# Substitutions in a nanobody directed at a putative pterin-4-alpha-carbinolamine dehydratase

The nanobody covers a largely helical surface of a putative pterin-4-alpha-carbinolamine dehydratase from Micrococcaceae, where alanines and leucines lie among glutamates and an arginine.

Target sequence: MDDAAHPDGIHAVDPQGQDALAAAVAGLPDWRLIGDRLVASYRFRGAPPAVAFIGTVGALAEELGHHPDLDWRYNTVHLASTTHDAGGRVTGKDLALARAVSEAAQAAGAKVVTGDRSGP

Starting nanobody: EVQLVESGGGVVQPGGSLRLSCVASRIGYRLGIMAWYRQTPGNQRDWLATILRTGMTPYADSVKGRFTVSRDNAKNTVYLQMNSLRPEDTALYYCRDLKYDYWGQGTLVTVSS

Predicted complex (target, then binder):
């Protein structure tokens, strides 16, 4: 048990097939799979906490090496994540980002916006 | 294959303190963005706190002010310092690697008189 590995050689585990992806997304109640993208929307009491949350999402994205599409509208932040170099599908990179963002949103007191089935 | 190992659990009286540790089983594996969770019987795992390599640490409201997450990068270890413990804090405590979704086996904390 003495194998050394470079940390940058370790990749997030990709879901294997549609059933594994559905199970992974079921573990992320803030997020929905819409087409080839994971999507979530978060509402705050006003613009300042929404902007602070955007800064947190940026820090998470940098540490994870994976960045979402982000649309800020006053007190609401809309996020979408896909892996472009994997043919524009959801991979373990998107799942890692989504789980980290969900926890940060909870810490920030965000309300999860439901019922928004497609963006503009 | 990486396993995370929690330690430091035990029995403590209300008002007491414990420090939990989390390490990786694999030599050379560097802990990245990490989180702590807890689970009581019959319930889902509750998120408690996350720590980034930069030191940013979001906390759940239920533990703010009582729990502190920290890291020692030289020891490749993440800690959860739990103060002012209450019977409601009795749970199995897990660390999780948020990037790769690895979990530990958990360490039991019991707060009782």
């Amino acid at each position: 048990m003495d194998d050394a590995a470079h940390p940058d050689g370790i990749h997030a585990v990709d879901p294997q097939g549609q059933d594994a992806l559905a199970a992974a997304v079921a573990g992320l109640p803030d997020w929905r799979l819409i087409g080839d993208r994971l999507v979530a929307s978060y509402r705050f009491r006003g613009a300042p906490p929404a902007v602070a949350f955007i800064g947190t999402v940026g820090a998470l994205a940098e540490e994870l090496g994976h960045h979402p599409d982000l649309d800020w509208r006053y007190n609401t932040v809309h996020l979408a994540s896909t892996t472009h170099d994997a043919g524009g599908r959801v991979t373990g990179k998107d799942l890692a980002l989504a789980r980290a963002v969900s926890e940060a949103a909870q810490a920030a007191g965000a309300k999860v916006v439901t019922g928004d089935r497609s963006g503009p | 294959e990486v396993q995370l190992v929690e330690s430091g659990g035990g029995v403590v009286q209300p008002g007491g303190s414990l420090r939990l540790s989390c390490v990786a089983s694999r030599i050379g594996y560097r802990l990245g963005i990490m989180a702590w969770y807890r689970q009581t019987p019959g319930n889902q795992r509750d998120w408690l706190a996350t720590i980034l390599r930069t030191g940013m640490t979001p906390y759940a409201d239920s533990v703010k002010g009582r729990f502190t997450v920290s890291r020692d990068n030289a020891k490749n270890t993440v800690y959860l310092q739990m103060n002012s413990l209450r019977p409601e804090d009795t749970a199995l405590y897990y660390c999780r690697d948020l990037k790769y979704d690895y979990w530990g086996q958990g360490t039991l904390v019991t707060v009782s008189s």

Residues are numbered sequentially along each chain, not by an antibody scheme. Initially, the binder's CDR2 loop sits at target Glu63, CDR3 at target Arg99, and the framework at target Glu103. All structures and changes in binding are computed predictions, unconfirmed by measurement. Each step modifies, and is compared with, the reference, meaning the best design so far.

## 1. G32S

G32S, in CDR1, is predicted to be tolerated but brings no advantage, so the starting design remains the reference. Neither glycine nor serine keeps steady contact with the target. Elsewhere, binder Arg26 meets target Ile10 and binder Lys99 gains a backbone hydrogen bond to target Arg99, without evident benefit.

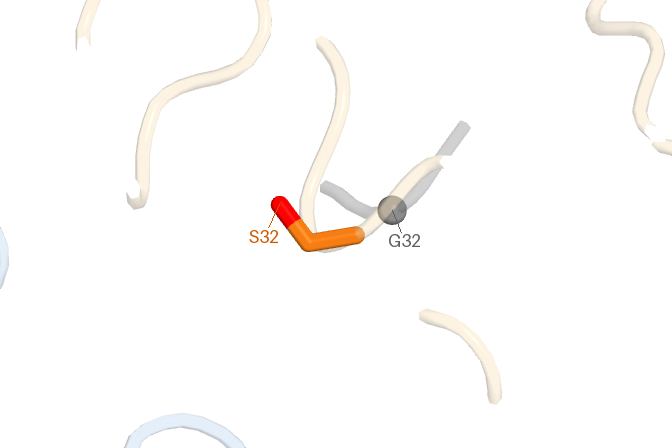
G32S, with the old side chain gray and the new one orange; target residues, otherwise blue, are too distant to appear. These views use one predicted model apiece and draw its polar contacts as dashes; the description keeps to bonds found in a majority of the models.

## 2. R53H+T54A

The CDR2 pair R53H+T54A comes out behind in the prediction. Histidine preserves arginine's packing and backbone hydrogen bond with target Glu63, but alanine loses threonine's backbone bond to that residue, and binder Leu52 stops packing against it. A looser hold on Glu63 may be responsible, although neither substitution is isolated.

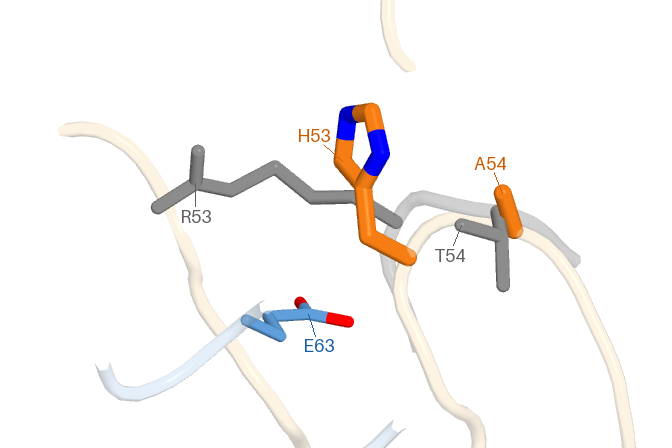
R53H+T54A beside target Glu63.

## 3. M56A

With M56A in CDR2, the nanobody is far less likely to bind, by the model. Methionine lies against target Thr56 and Ala59, whereas the variant cannot be placed reliably. Alanine is presumably too short to supply that nonpolar contact.

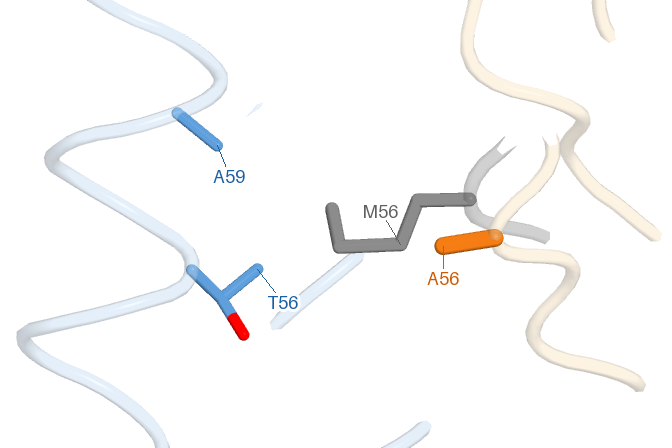
M56A with target Thr56 and Ala59.

## 4. Y29L+R53Y

Y29L+R53Y gives a large predicted loss. In the reference, Tyr29 of CDR1 rests on target Ile10 and Arg53 of CDR2 on target Glu63. The variant has no dependable binding mode. Removing a positive charge near the glutamate could matter, but the two effects cannot be separated.

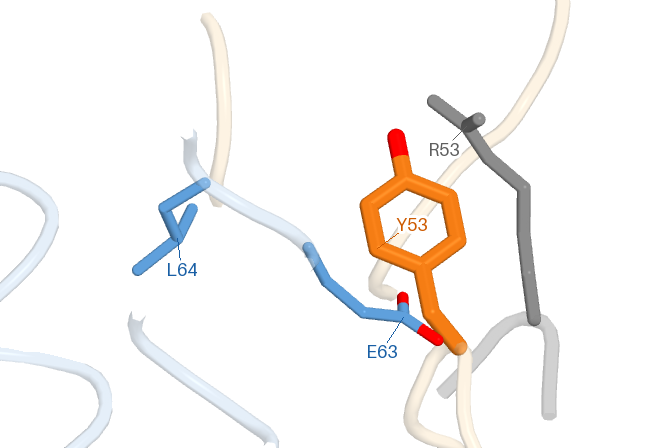
R53Y near target Glu63 and Leu64, with the variant superimposed on the reference pose.

## 5. T54F

T54F is predicted to be severely damaging. The binder's threonine makes a backbone hydrogen bond to target Glu63, and with phenylalanine no convincing complex emerges. A bulky ring may keep this part of CDR2 from approaching the carboxylate.

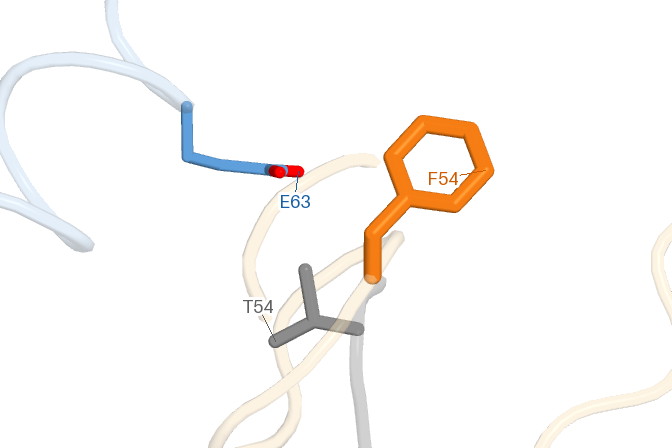
T54F next to target Glu63.

## 6. K99R+Y100L

The CDR3 variant K99R+Y100L is predicted to bind more weakly. The new arginine retains lysine's contact with target Leu64 and adds a backbone hydrogen bond to target Arg99. Leucine gives up tyrosine's contacts with target Ile10, His11 and Ala12, and binder Tyr29 also leaves Ile10. These changes do not establish which substitution causes the loss.

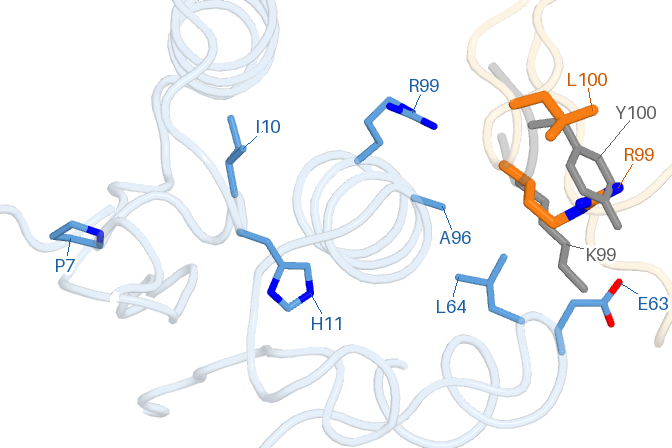
K99R+Y100L among target Ile10, His11, Leu64 and Arg99.

## 7. L98D

L98D, in CDR3, falls far behind in the prediction. Leucine lies against target Arg99, Ala100 and Glu103, with a backbone hydrogen bond to Arg99; the variant's placement is uncertain. Aspartate probably suits this site poorly because it replaces nonpolar surface with a negative charge near Glu103.

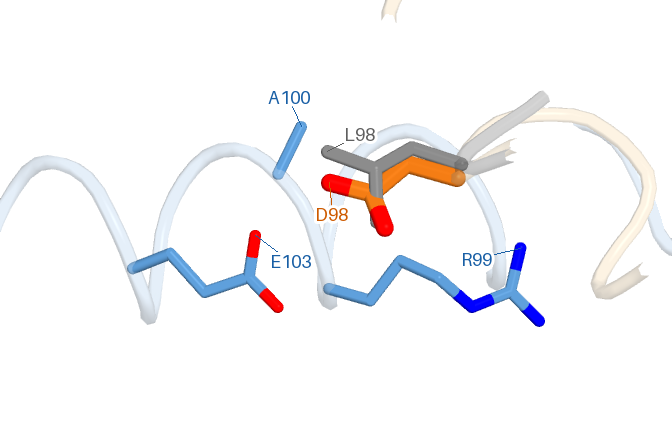
L98D overlaid on the reference pose, with target Arg99, Ala100 and Glu103.

## 8. L52V

Although chemically conservative, L52V causes a large predicted loss. This CDR2 leucine fits against target Ala59, Leu60 and Glu63, and the valine variant finds no reliable orientation. Valine is shorter and branches nearer the backbone, which suggests that reach and shape matter as well as hydrophobicity.

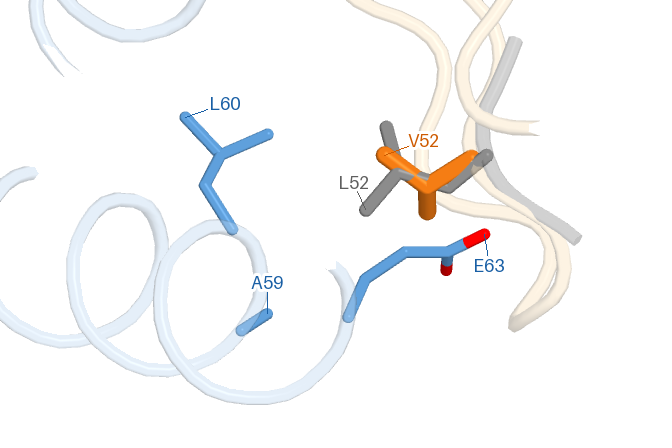
L52V facing target Ala59, Leu60 and Glu63.

## 9. L52E+Y59Q

L52E+Y59Q, both in CDR2, makes binding less likely, by the model. The nanobody adopts a different pose, in which its Glu52 only grazes target Ala23 and its Gln59 lacks tyrosine's marginal contact with target Ala107. Repulsion between Glu52 and target Glu63 could disfavor the original arrangement, though Y59Q may also contribute.

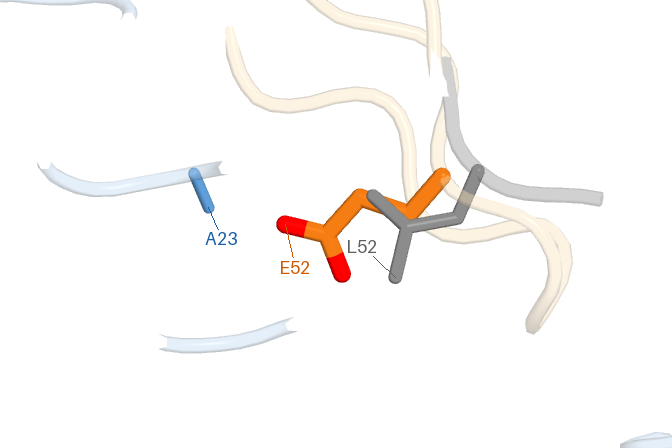
L52E near target Ala23, with the reference binder superimposed on the new pose.

## 10. I33T

I33T, in CDR1, is predicted to bind much more weakly. Isoleucine only brushes target Leu60, Glu63, Leu64 and Ala100, yet the variant yields no trustworthy complex. Such light contacts hardly explain so large an effect, although a hydroxyl may be unwelcome beside the leucines.

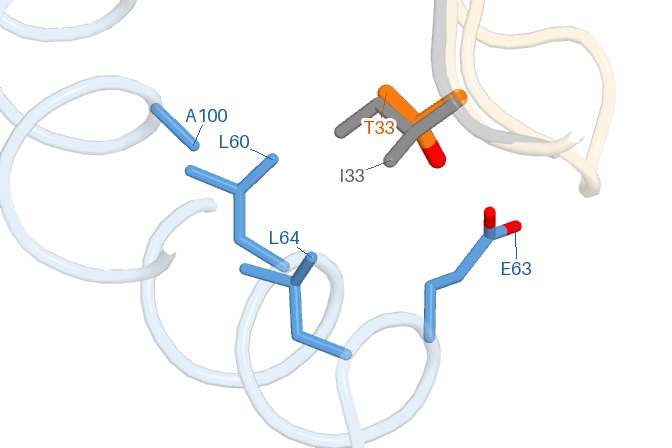
I33T placed on the reference pose, with target Leu60, Glu63, Leu64 and Ala100.

## 11. G28L

The prediction puts G28L behind the reference. Neither residue at this CDR1 position engages the target steadily, so contacts offer no explanation. The loop may depend on glycine's backbone freedom.

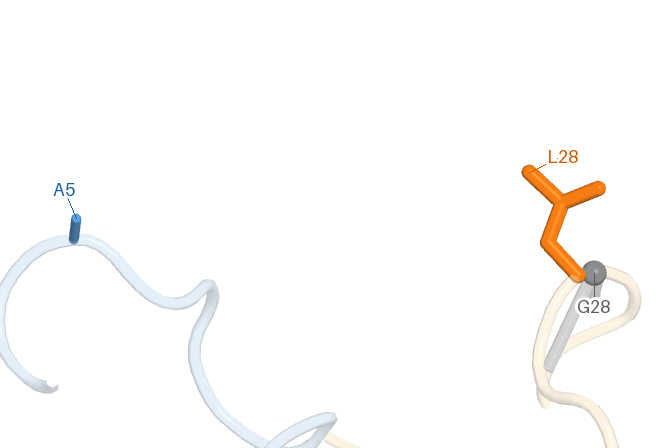
G28L with target Ala5.

## 12. L98D+D101Y

L98D+D101Y is predicted to be highly damaging. It removes both the leucine that rests on the target helix and the CDR3 aspartate that forms a salt bridge with target Arg99, leaving no well-defined pose. Since L98D alone gives a large loss, the effect of D101Y remains unknown.

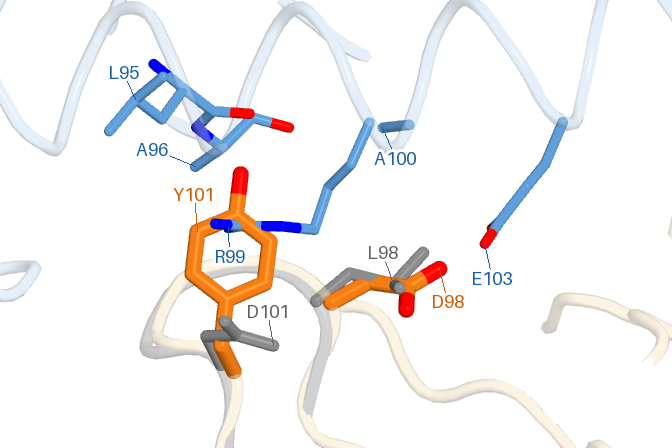
L98D+D101Y overlaid on the reference pose, near target Arg99, Ala100 and Glu103.

## 13. Y100N

Y100N comes out ahead in the prediction and becomes the reference. Unlike tyrosine, which lies on target Ile10, His11 and Ala12, asparagine has no steady partner. The pose shifts, and binder Tyr29 also releases Ile10. Contact with this N-terminal stretch thus appears dispensable, and its loss alone cannot explain step 6. A small polar residue may suit an unengaged loop position better than leucine does.

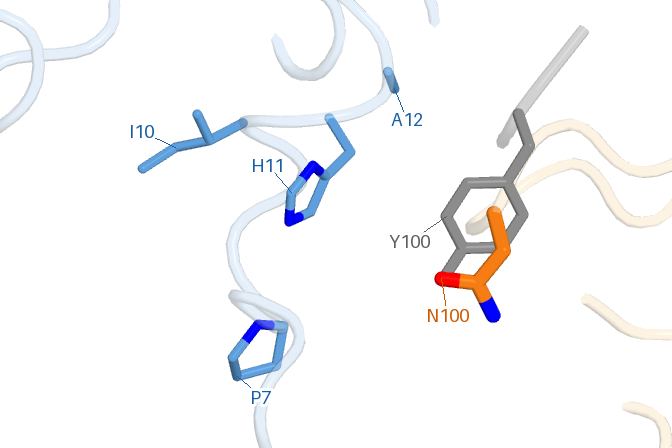
Y100N with target Pro7, Ile10, His11 and Ala12.

## 14. I33V

I33V brings a predicted gain and is carried forward alongside Y100N. In the shifted pose, binder Ile33 sits against target Glu63 and Leu64, and valine keeps the same partners, so the contacts leave the gain unexplained. The contrast with similarly sized threonine suggests a need for nonpolar character, although I33T belongs to an earlier background.

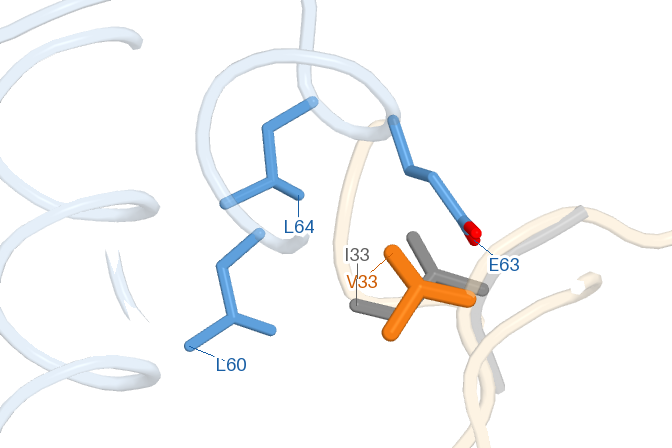
I33V beside target Leu60, Glu63 and Leu64.

## 15. P58V+Y59M

The CDR2 variant P58V+Y59M is predicted to bind more tightly and becomes the reference. Valine settles against target Ala104, which proline only skims, while methionine, like tyrosine, stays at the fringe of target Ala107. Binder Met56 loses target Ala59, and binder Lys64 loses a hydrogen bond to the Ala107 backbone. Closer packing at Ala104 may outweigh these losses, but the gain belongs to the pair.

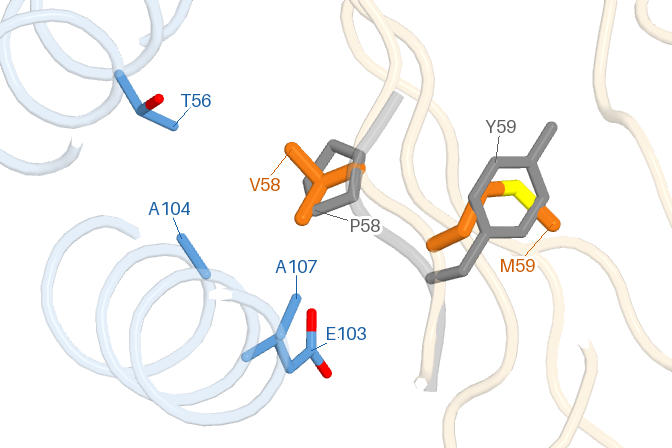
P58V+Y59M with target Thr56, Glu103, Ala104 and Ala107.

## 16. K99I

K99I, in CDR3, produces a large predicted loss. Isoleucine keeps lysine's contact with target Leu64, reaches target Ile10, Ala12 and Ala96, and makes a backbone hydrogen bond to target Arg99. As the pose shifts, binder Arg96 gains a salt bridge to target Glu103. However, binder Val33, Thr54 and Val58 lose their respective interactions with target Leu64, Glu63 and Ala104. The new contacts apparently come at the expense of more useful ones.

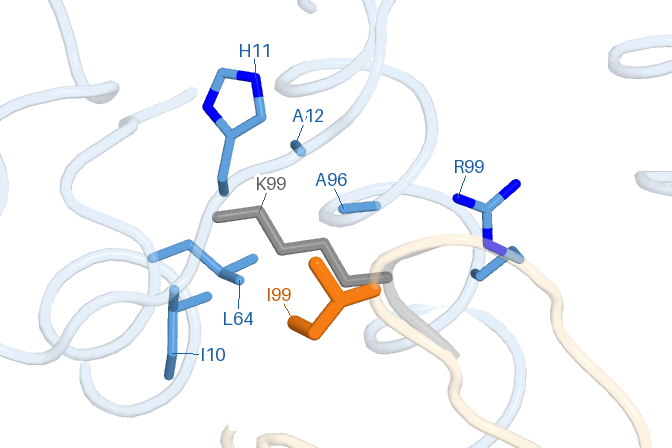
K99I near target Ile10, Ala12, Leu64, Ala96 and Arg99, with the reference binder laid onto the new pose.

## 17. V58N

With V58N, the design is less likely to bind, by the model. Asparagine maintains valine's contact with target Ala104 and extends to target Ala107. The alanine methyl groups offer its amide no hydrogen bonds, so the wider contact may not repay the cost of shedding water.

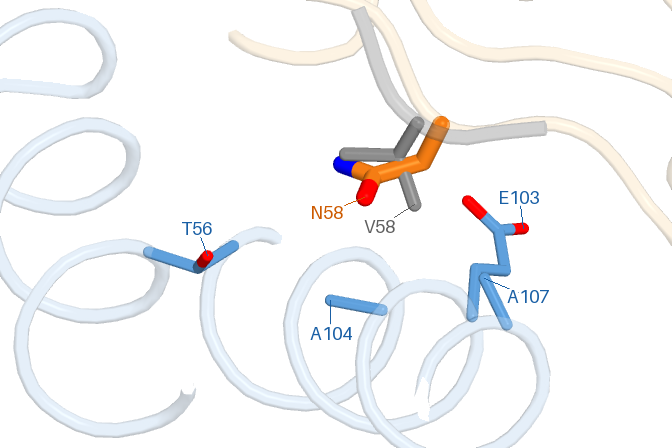
V58N with target Thr56, Glu103, Ala104 and Ala107.

## 18. K99V

K99V comes out far behind in the prediction. Valine exchanges target Leu64 for Ile10 and Ala12 and adds a backbone hydrogen bond to target Arg99. As with isoleucine, binder Arg96 gains its salt bridge while binder Val33, Thr54 and Val58 lose the same interactions. This recurrence suggests that a branched hydrophobic residue here favors the N-terminal stretch at a cost to the fit on the helices.

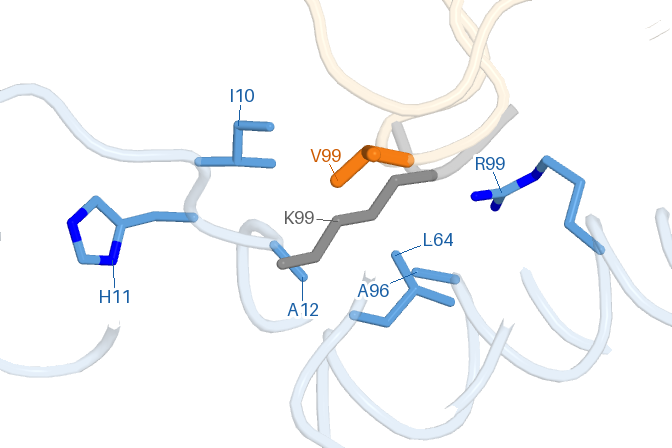
K99V near target Ile10, Ala12, Leu64 and Arg99, with the reference binder laid onto the new pose.

## The resulting design and the target's preferences

The best design is that of step 15, I33V+P58V+Y59M+Y100N. It comes out far ahead of the start in the prediction, with a confidently modelled interface.

Final sequence: EVQLVESGGGVVQPGGSLRLSCVASRIGYRLGVMAWYRQTPGNQRDWLATILRTGMTVMADSVKGRFTVSRDNAKNTVYLQMNSLRPEDTALYYCRDLKNDYWGQGTLVTVSS

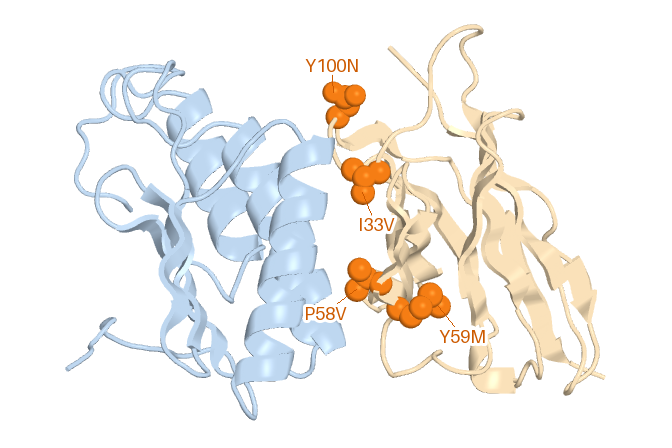
The final complex, with the target pale blue, the binder pale orange and side chains that differ from the start as orange spheres.

The predictions favor nonpolar side chains fitted to the target helices: binder Leu52 against Ala59 and Leu60, binder Met56 against Thr56, binder Val33 against Leu64, and binder Val58 against Ala104. Hydrogen bonds complete the interface, with target Glu63 held by the backbone of binder Arg53 and Thr54, and target Glu103 by framework Tyr37 and Trp47. In CDR3, Arg96 lies against target Arg99 despite their like charges. The model also prefers binder Lys99, beside target Leu64, and a small polar residue at binder position 100.

In the binder, the predictions argue against shortening Leu52 or Met56, polar residues at 33 or 58, a bulky ring at 54, aspartate at 98, leucine at 28, and isoleucine or valine at 99. They favor preserving the fit on the helices over adding contacts with the target's N-terminal stretch.